Scientist: The surface this nanobody covers is a helix and a neighbouring patch of aromatic side chains on the Activator of Hsp90 ATPase homologue 1/2-like C-terminal domain-containing protein, from the FCB group.

The target is: MHHPIKSKNMDNDKLVIEHIYDASGEKTWNALTDIAQMKQWYFPQLADFKPKAGFQTEFNVHHEGKDFVHIWKVTEVIPLQKIAYEWRYAGYPGNSLLQFEISPKGEKTKLTLTHSGLASFKPEEFPALSKDNFMLGWTHFTTALGDFIQ

The starting nanobody is: QVQLQESGGGLVQAGGSLRLSCTTSGFTSNRYYISWFRQAPGEEREFVGAIYRRGGYTDYADSVKGRFTISRDNAKNTFYLQMNSLKTEDTAVYYCAKSEIYPGFSSGDSDYYWGQGTQVTVSS

Predicted starting complex, target first:
């Protein structure tokens, strides 16, 4: 256990993280959807990504002698407002939904990240895929996004 | 090779201040954080605080919140733990550590690269 992160959602199936960035909505949107930018702050392991409903991609993150092959399928894109994709791992049970929503407000942007369906990963059997571990990782990733765009 | 080296420990009177440094090298990724931990004799290692590489995220244990501040000097590849209003219970060996974090599978102690530690002793 690294360190505590406070959760605004008490059930084990869903988490929500909100940030306000001192960056434009367009800059924030491009960081979430442009693969060259995503490889800098998000996953350098990404091989391909397009913000288009139906787009599917795979990439591996090798960590502590284990392979976590991410499988994403984009389900919804509303330019400058929302991108959502299914998120699962090859060889693990479950499927989840990740949603990034932005609200451009003058010179600043509010991001709402929602990750739902987390119970489908069976964290009682696969403790690495717990809500707490997702919350920790998303907290760091949304901070990295802010560092990248601000 | 990832390397971390702590320095700046020593003896300080209660109520005083001390700044620890963590000099880093061999990092190949920009998605990491630096954590400070401490360990008093006979106790388990305790989380103190963390900073994401550029200072956009910080978190602190409740026992040090408001008294300790973590910062970074990018030009020197160095992270700092500024400790103010020190108490005798802050006496410990302080460690810095680096980890990469991913949603959903970050994280035991085995995910950390550790320094060797620096002793802080707070006298009453």
């Amino acid at each position: 256990m690294h360190h505590p992160i406070k959760s605004k959602n008490m059930d084990n199936d869903k988490l929500v993280i909100e940030h306000i960035y001192d960056a434009s909505g367009e800059k924030t949107w491009n960081a979430l959807t442009d693969i060259a930018q995503m490889k800098q702050w998000y996953f350098p392991q990404l091989a391909d990504f397009k913000p288009k409903a139906g787009f599917q991609t795979e990439f591996n993150v090798h960590h502590e002698g284990k392979d976590f092959v991410h499988i994403w399928k984009v389900t919804e894109v509303i330019p400058l407002q929302k991108i959502a994709y299914e998120w699962r791992y090859a060889g693990y049970p479950g499927n989840s939904l990740l949603q990034f929503e932005i609200s451009p407000k003058g010179e600043k942007t509010k991001l709402t990240l929602t990750h739902s369906g987390l119970a489908s990963f069976k964290p009682e059997e696969f403790p690495a895929l717990s809500k707490d571990n997702f919350m920790l990782g998303w907290t760091h990733f949304t901070t990295a996004l802010g560092d990248f765009i601000q | 090779q990832v390397q971390l080296q702590e320095s700046g420990g020593g003896l300080v009177q209660a109520g005083g201040s001390l700044r620890l440094s963590c000099t880093t090298s061999g990092f190949t990724s920009n998605r990491y954080y630096i954590s400070w931990f401490r360990q008093a004799p006979g106790e388990e290692r305790e989380f103190v605080g963390a900073i994401y590489r550029r200072g956009g995220y910080t978190d602190y244990a409740d026992s040090v919140k408001g008294r300790f501040t973590i910062s970074r000097d990018n030009a020197k590849n160095t992270f700092y733990l500024q400790m103010n209003s020190l108490k005798t219970e802050d006496t410990a060996v302080y460690y810095c550590a680096k980890s990469e974090i991913y949603p959903g599978f970050s994280s035991g102690d085995s995910d950390y690269y550790w320094g060797q530690g620096t002793q802080v002793t707070v006298s009453s």

Colleague: All structures and outcomes here are computed predictions, not laboratory measurements. Numbering runs sequentially along each chain, without an antibody scheme. Changed residues are always the binder's, and their partners the target's.

Scientist: What does Y33->L/P103->T/F105->Y do?

Colleague: Y33 in CDR1 touches H140. In CDR3, P103 rests against F134, G137, W138 and F141, its backbone hydrogen-bonding to Y89, while F105 meets V61, H63, F68, H70 and Y89. Predicted binding is reduced, with no reliable placement. Disturbed hydrophobic packing may be responsible, but no single change can be blamed.

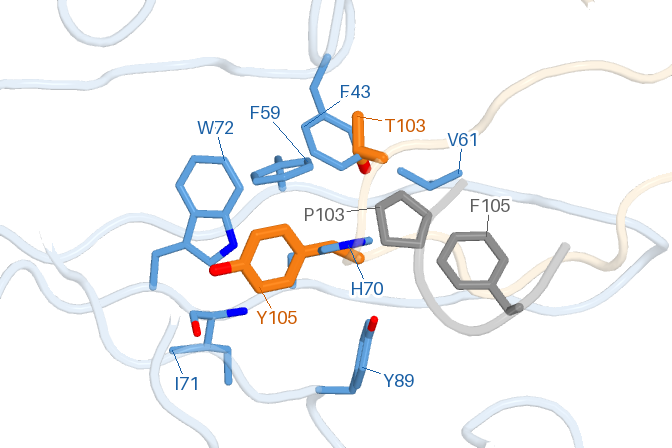
F105->Y and P103->T are overlaid on the earlier pose near target V61, H70 and Y89, with old side chains gray, new ones orange and target residues blue. Here and below, any dashes link polar atoms that lie close in one sampled model; the text counts only contacts that most of the models share.

Scientist: And G56->N/I101->W/Y102->F?

Colleague: G56 in CDR2 grazes T143. In CDR3, I101 touches L136 and H140, while Y102 contacts F43, V61 and H63 and hydrogen-bonds to Q45. This scores below the start and has no dependable pose. Tryptophan's bulk or the missing hydroxyl could matter.

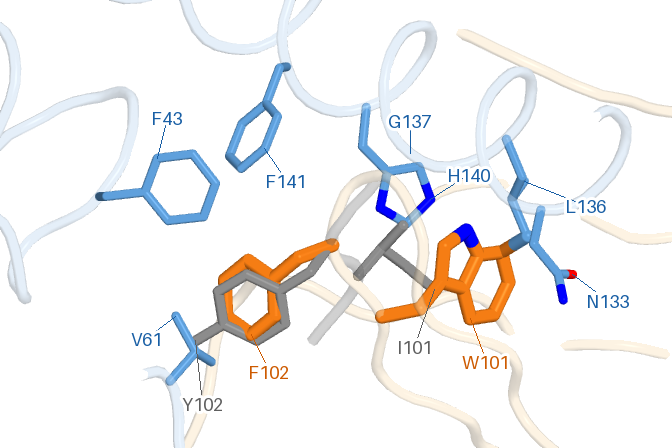
Y102->F and I101->W appear near target F43, L136 and H140.

Scientist: What about Y102->V alone?

Colleague: That removes the ring lying against F43, V61 and H63 and the hydroxyl bonded to Q45. Predicted affinity is lower, and placement is uncertain. Valine may be too short to replace those contacts in this pose.

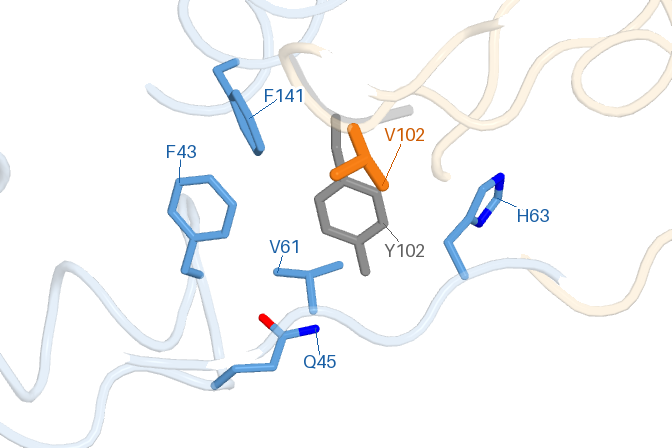
Y102->V is shown beside target F43, Q45 and H63.

Scientist: How does Y52->L fare?

Colleague: Y52 in CDR2 lies along the helix at H140, T143 and A144. Predicted binding is essentially unchanged, so the start stays. The ring may be dispensable, though the variant's pose is unreliable.

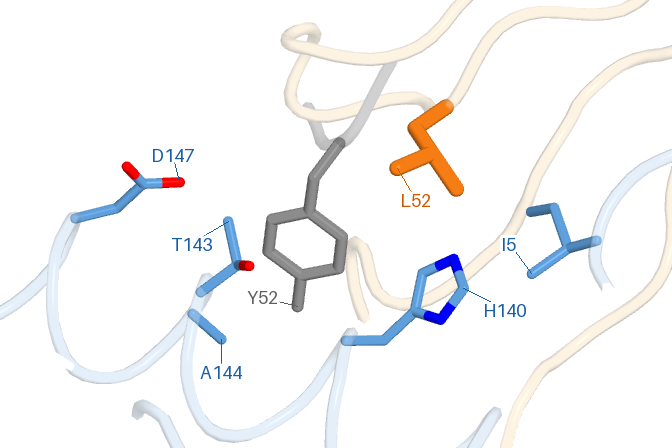
Y52->L is drawn with target H140, T143 and A144.

Scientist: And S110->D?

Colleague: S110 in CDR3 hydrogen-bonds to E64. The variant scores about level with the start and is not kept. Aspartate finds no lasting partner, but a new backbone bond from binder F105 to target A128 may compensate.

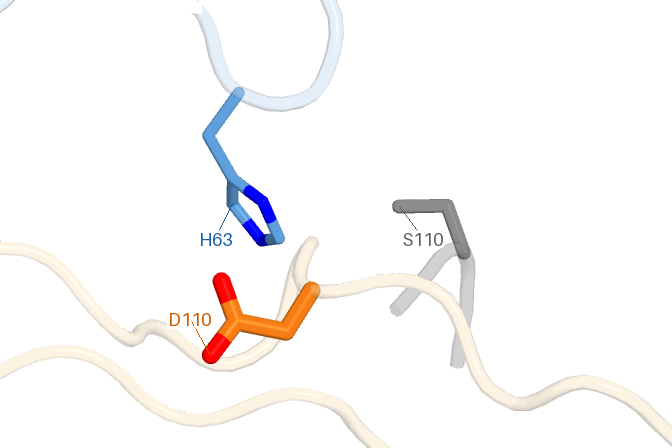
S110->D appears near target H63, with the old binder overlaid on the new pose.

Scientist: What happens with I101->N?

Colleague: I101 sits against L136 and H140. Predicted binding is reduced, and no clear pose emerges. A polar amide probably suits this helix face less than a hydrocarbon does.

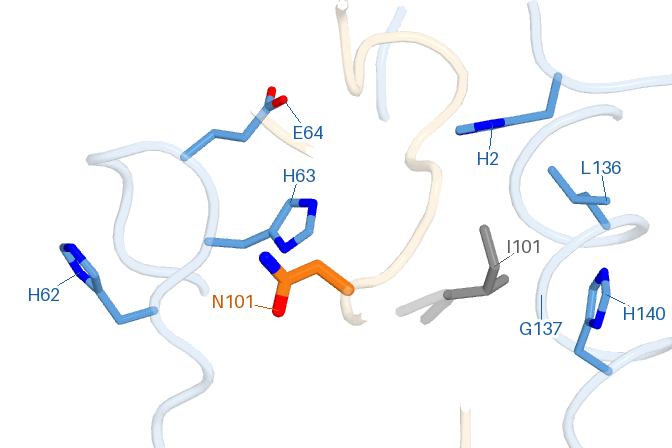
I101->N is overlaid on the earlier pose near target L136 and H140.

Scientist: What about G56->D/P103->G/D109->E?

Colleague: G56 skims T143, P103 nestles among the helix aromatics and bonds to Y89, and D109 in CDR3 has no regular partner. Predicted affinity is higher, making this the current lead. The pose shifts, and the G103 backbone bonds to both H70 and Y89, while D56 and E109 add no contacts. Binder Y33 moves from H140 to L136, and Y102 loses F43 and Q45. Glycine's flexibility may let the loop resettle, though this step doesn't isolate it.

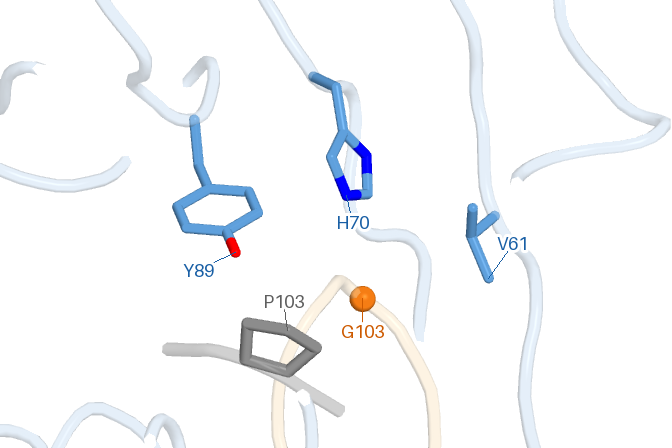
P103->G appears near target H70 and Y89, with the old binder overlaid on the new pose.

Scientist: From there, what does Y113->R do?

Colleague: Y113 in CDR3 hydrogen-bonds to E64. The variant scores far below the current lead and cannot be placed reliably. Arginine could pair with glutamate, so tyrosine's shape probably matters more than charge.

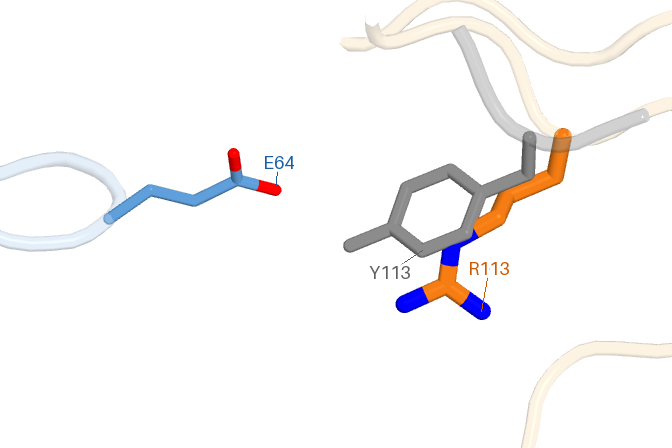
Y113->R is shown beside target E64.

Scientist: And Y102->V on this background?

Colleague: Y102 now leans on H63 and F68. Predicted binding is improved, and the change is kept. Valine holds both contacts, and binder D59 gains a salt bridge to target K6. With the F43 and Q45 contacts already gone, a compact hydrophobe apparently suffices, unlike in the starting pose.

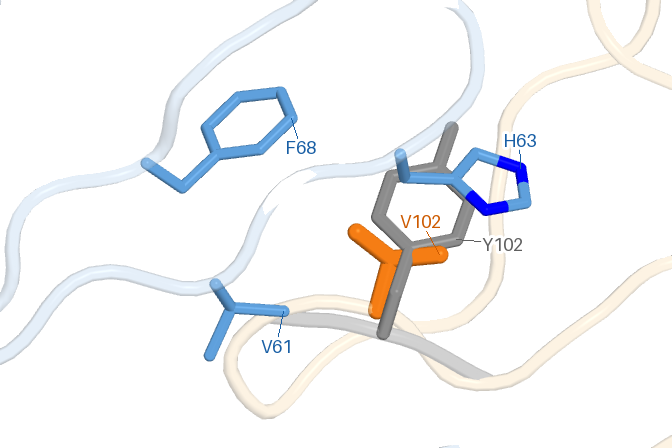
Y102->V is drawn with target V61, H63 and F68.

Scientist: How about V102->L/D111->G/Y113->F?

Colleague: Within CDR3, V102 touches H63 and F68, D111 forms a salt bridge with K66, and Y113 bonds to E64. Predicted affinity is much lower, with no trustworthy pose. Removing both polar links is a plausible cause, though leucine may also fit poorly.

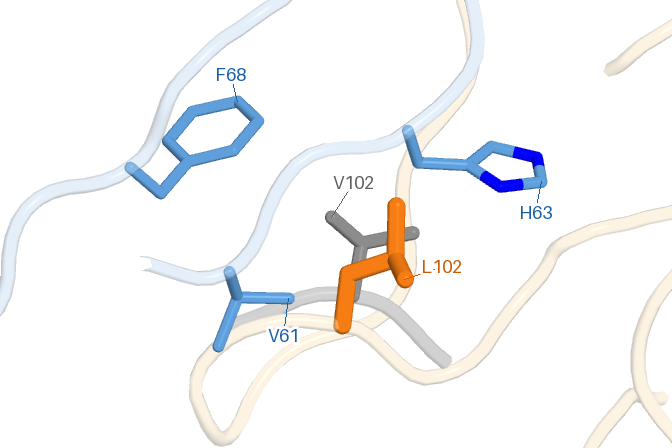
V102->L appears beside target V61, H63 and F68.

Scientist: What does G103->H give?

Colleague: G103 bonds through its backbone to H70 and Y89. Predicted binding is sharply reduced, and the pose is unresolved. A side chain may prevent the backbone arrangement that glycine allows.

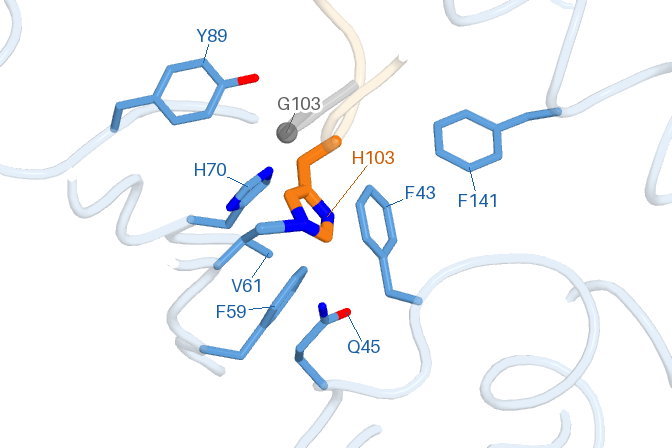
G103->H is shown among target F43, H70 and Y89.

Scientist: And its neighbour, G104->D?

Colleague: G104 lightly brushes a largely aromatic pocket that includes F43, H70, W87 and Y89. This scores below the current lead. In a shifted pose, aspartate contacts F43 and W87 and hydrogen-bonds to H70 and Y89, but binder D59, E100 and I101 lose contacts with K6, H63 and G137, respectively. Those losses and burying a charge may outweigh the new bonds.

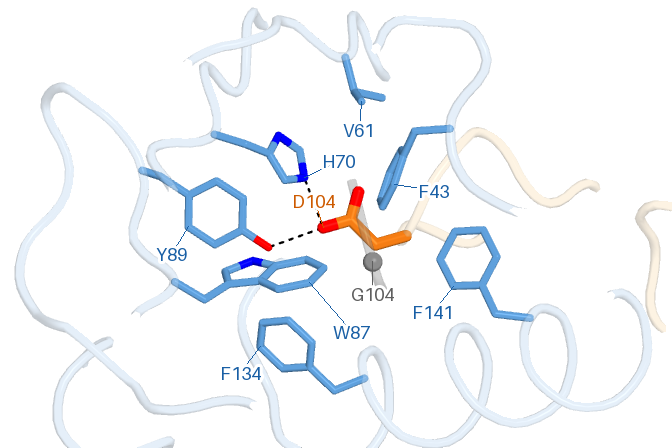
G104->D is drawn with target F43, H70, W87 and Y89.

Scientist: What about R31->L/Y52->N/Y113->N?

Colleague: R31 in CDR1 bonds to the Y42 backbone and touches H140. Y52 bonds to H140 and touches T143, and Y113 bonds to E64. Predicted affinity is far lower, and placement is doubtful. Shortening side chains in all three loops probably loosens several anchors together.

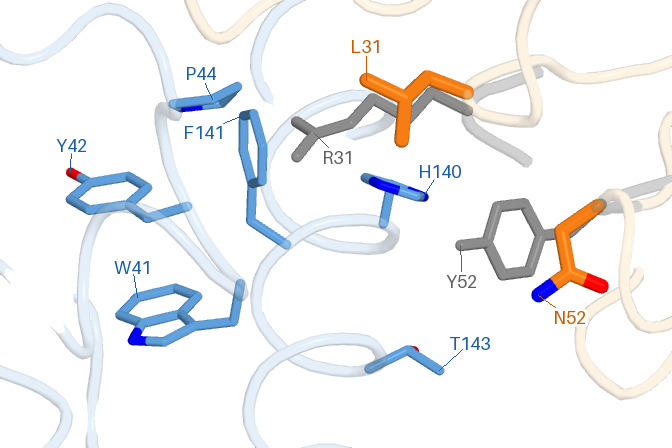
R31->L and Y52->N appear near target Y42, H140 and T143.

Scientist: And R31->L/D59->M/G103->F?

Colleague: R31 holds Y42 and H140, D59 in CDR2 pairs with K6, and G103 bonds to H70 and Y89. Predicted binding is reduced. The binder shifts, putting L31 on T143 and A144, M59 on D132 and L136, and F103 among aromatics including F43, W87 and W138. A ring can therefore fit, but the added packing apparently doesn't repay the lost polar bonds and displaced I101 contacts.

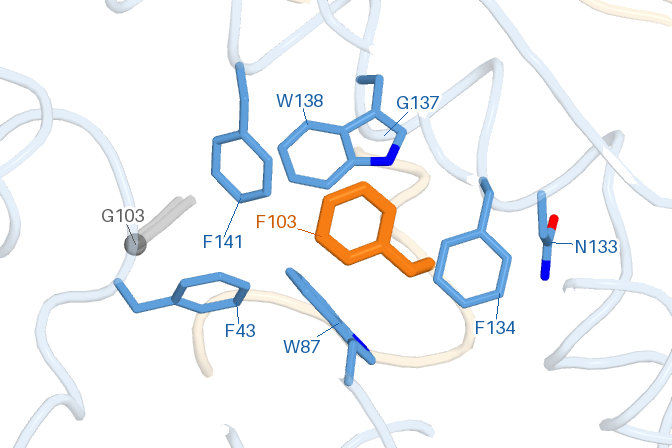
G103->F appears among target F43, W87 and W138, with the old binder overlaid on the new pose.

Scientist: What does Y52->L do in the current lead?

Colleague: Here Y52 hydrogen-bonds to H140 and rests on it and T143. The variant scores above the current lead and replaces it. Leucine contacts T139, H140 and T143. Binder F47 gains target H3 and binder R54 gains A144, while the D59 salt bridge and binder S106's packing against N133 disappear. Leucine may fit the helix more snugly in this pose.

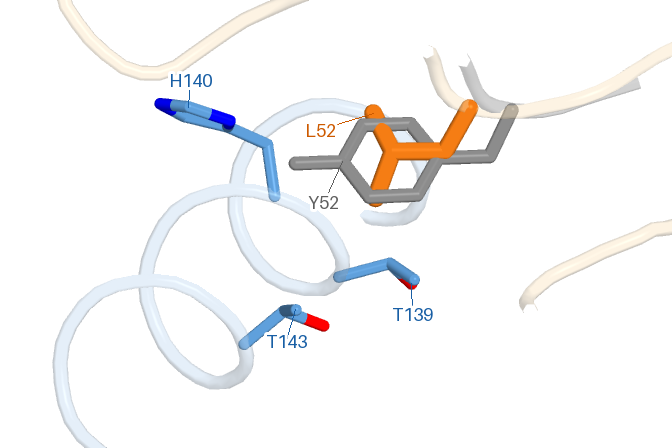
Y52->L is shown against target T139, H140 and T143.

Scientist: Which design is best overall?

Colleague: The one carrying Y52->L/G56->D/Y102->V/P103->G/D109->E. Its predicted affinity is far higher than the start's, and its interface is confidently modelled.

Its sequence is: QVQLQESGGGLVQAGGSLRLSCTTSGFTSNRYYISWFRQAPGEEREFVGAILRRGDYTDYADSVKGRFTISRDNAKNTFYLQMNSLKTEDTAVYYCAKSEIVGGFSSGESDYYWGQGTQVTVSS

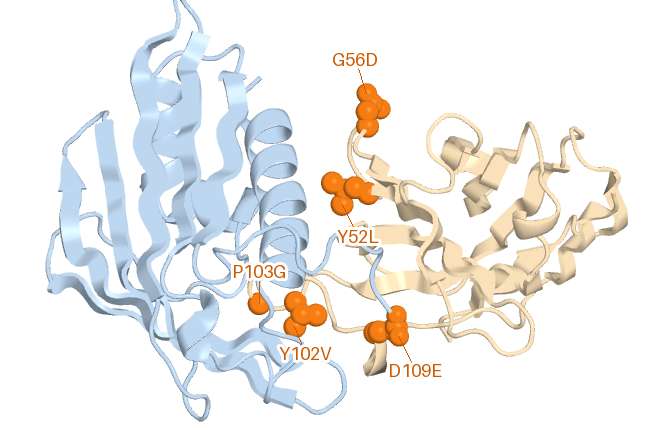
The whole final complex shows the target in pale blue, the binder in pale orange, and side chains differing from the start as orange spheres.

Scientist: So what does this target want from a binder?

Colleague: The predictions favor hydrophobic side chains along the helix, with binder L52 and I101 against target H140. On the aromatic patch, they favor a compact V102 against H63 and F68, a flexible G103 bonding to Y89, and the F105 ring among F68, Y89 and F134. Polar anchors surround these: binder R31 to the Y42 backbone, Y33 to the L136 backbone, R54 to D147, E100 to H63, S106 to N133 and Y113 to E64.

They disfavor a polar residue at 101, bulk at 103, negative charge at 104 and replacing Y113. The preferences at 52 and 102 depend on context, since leucine and valine improve predicted binding only after the binder has shifted its pose.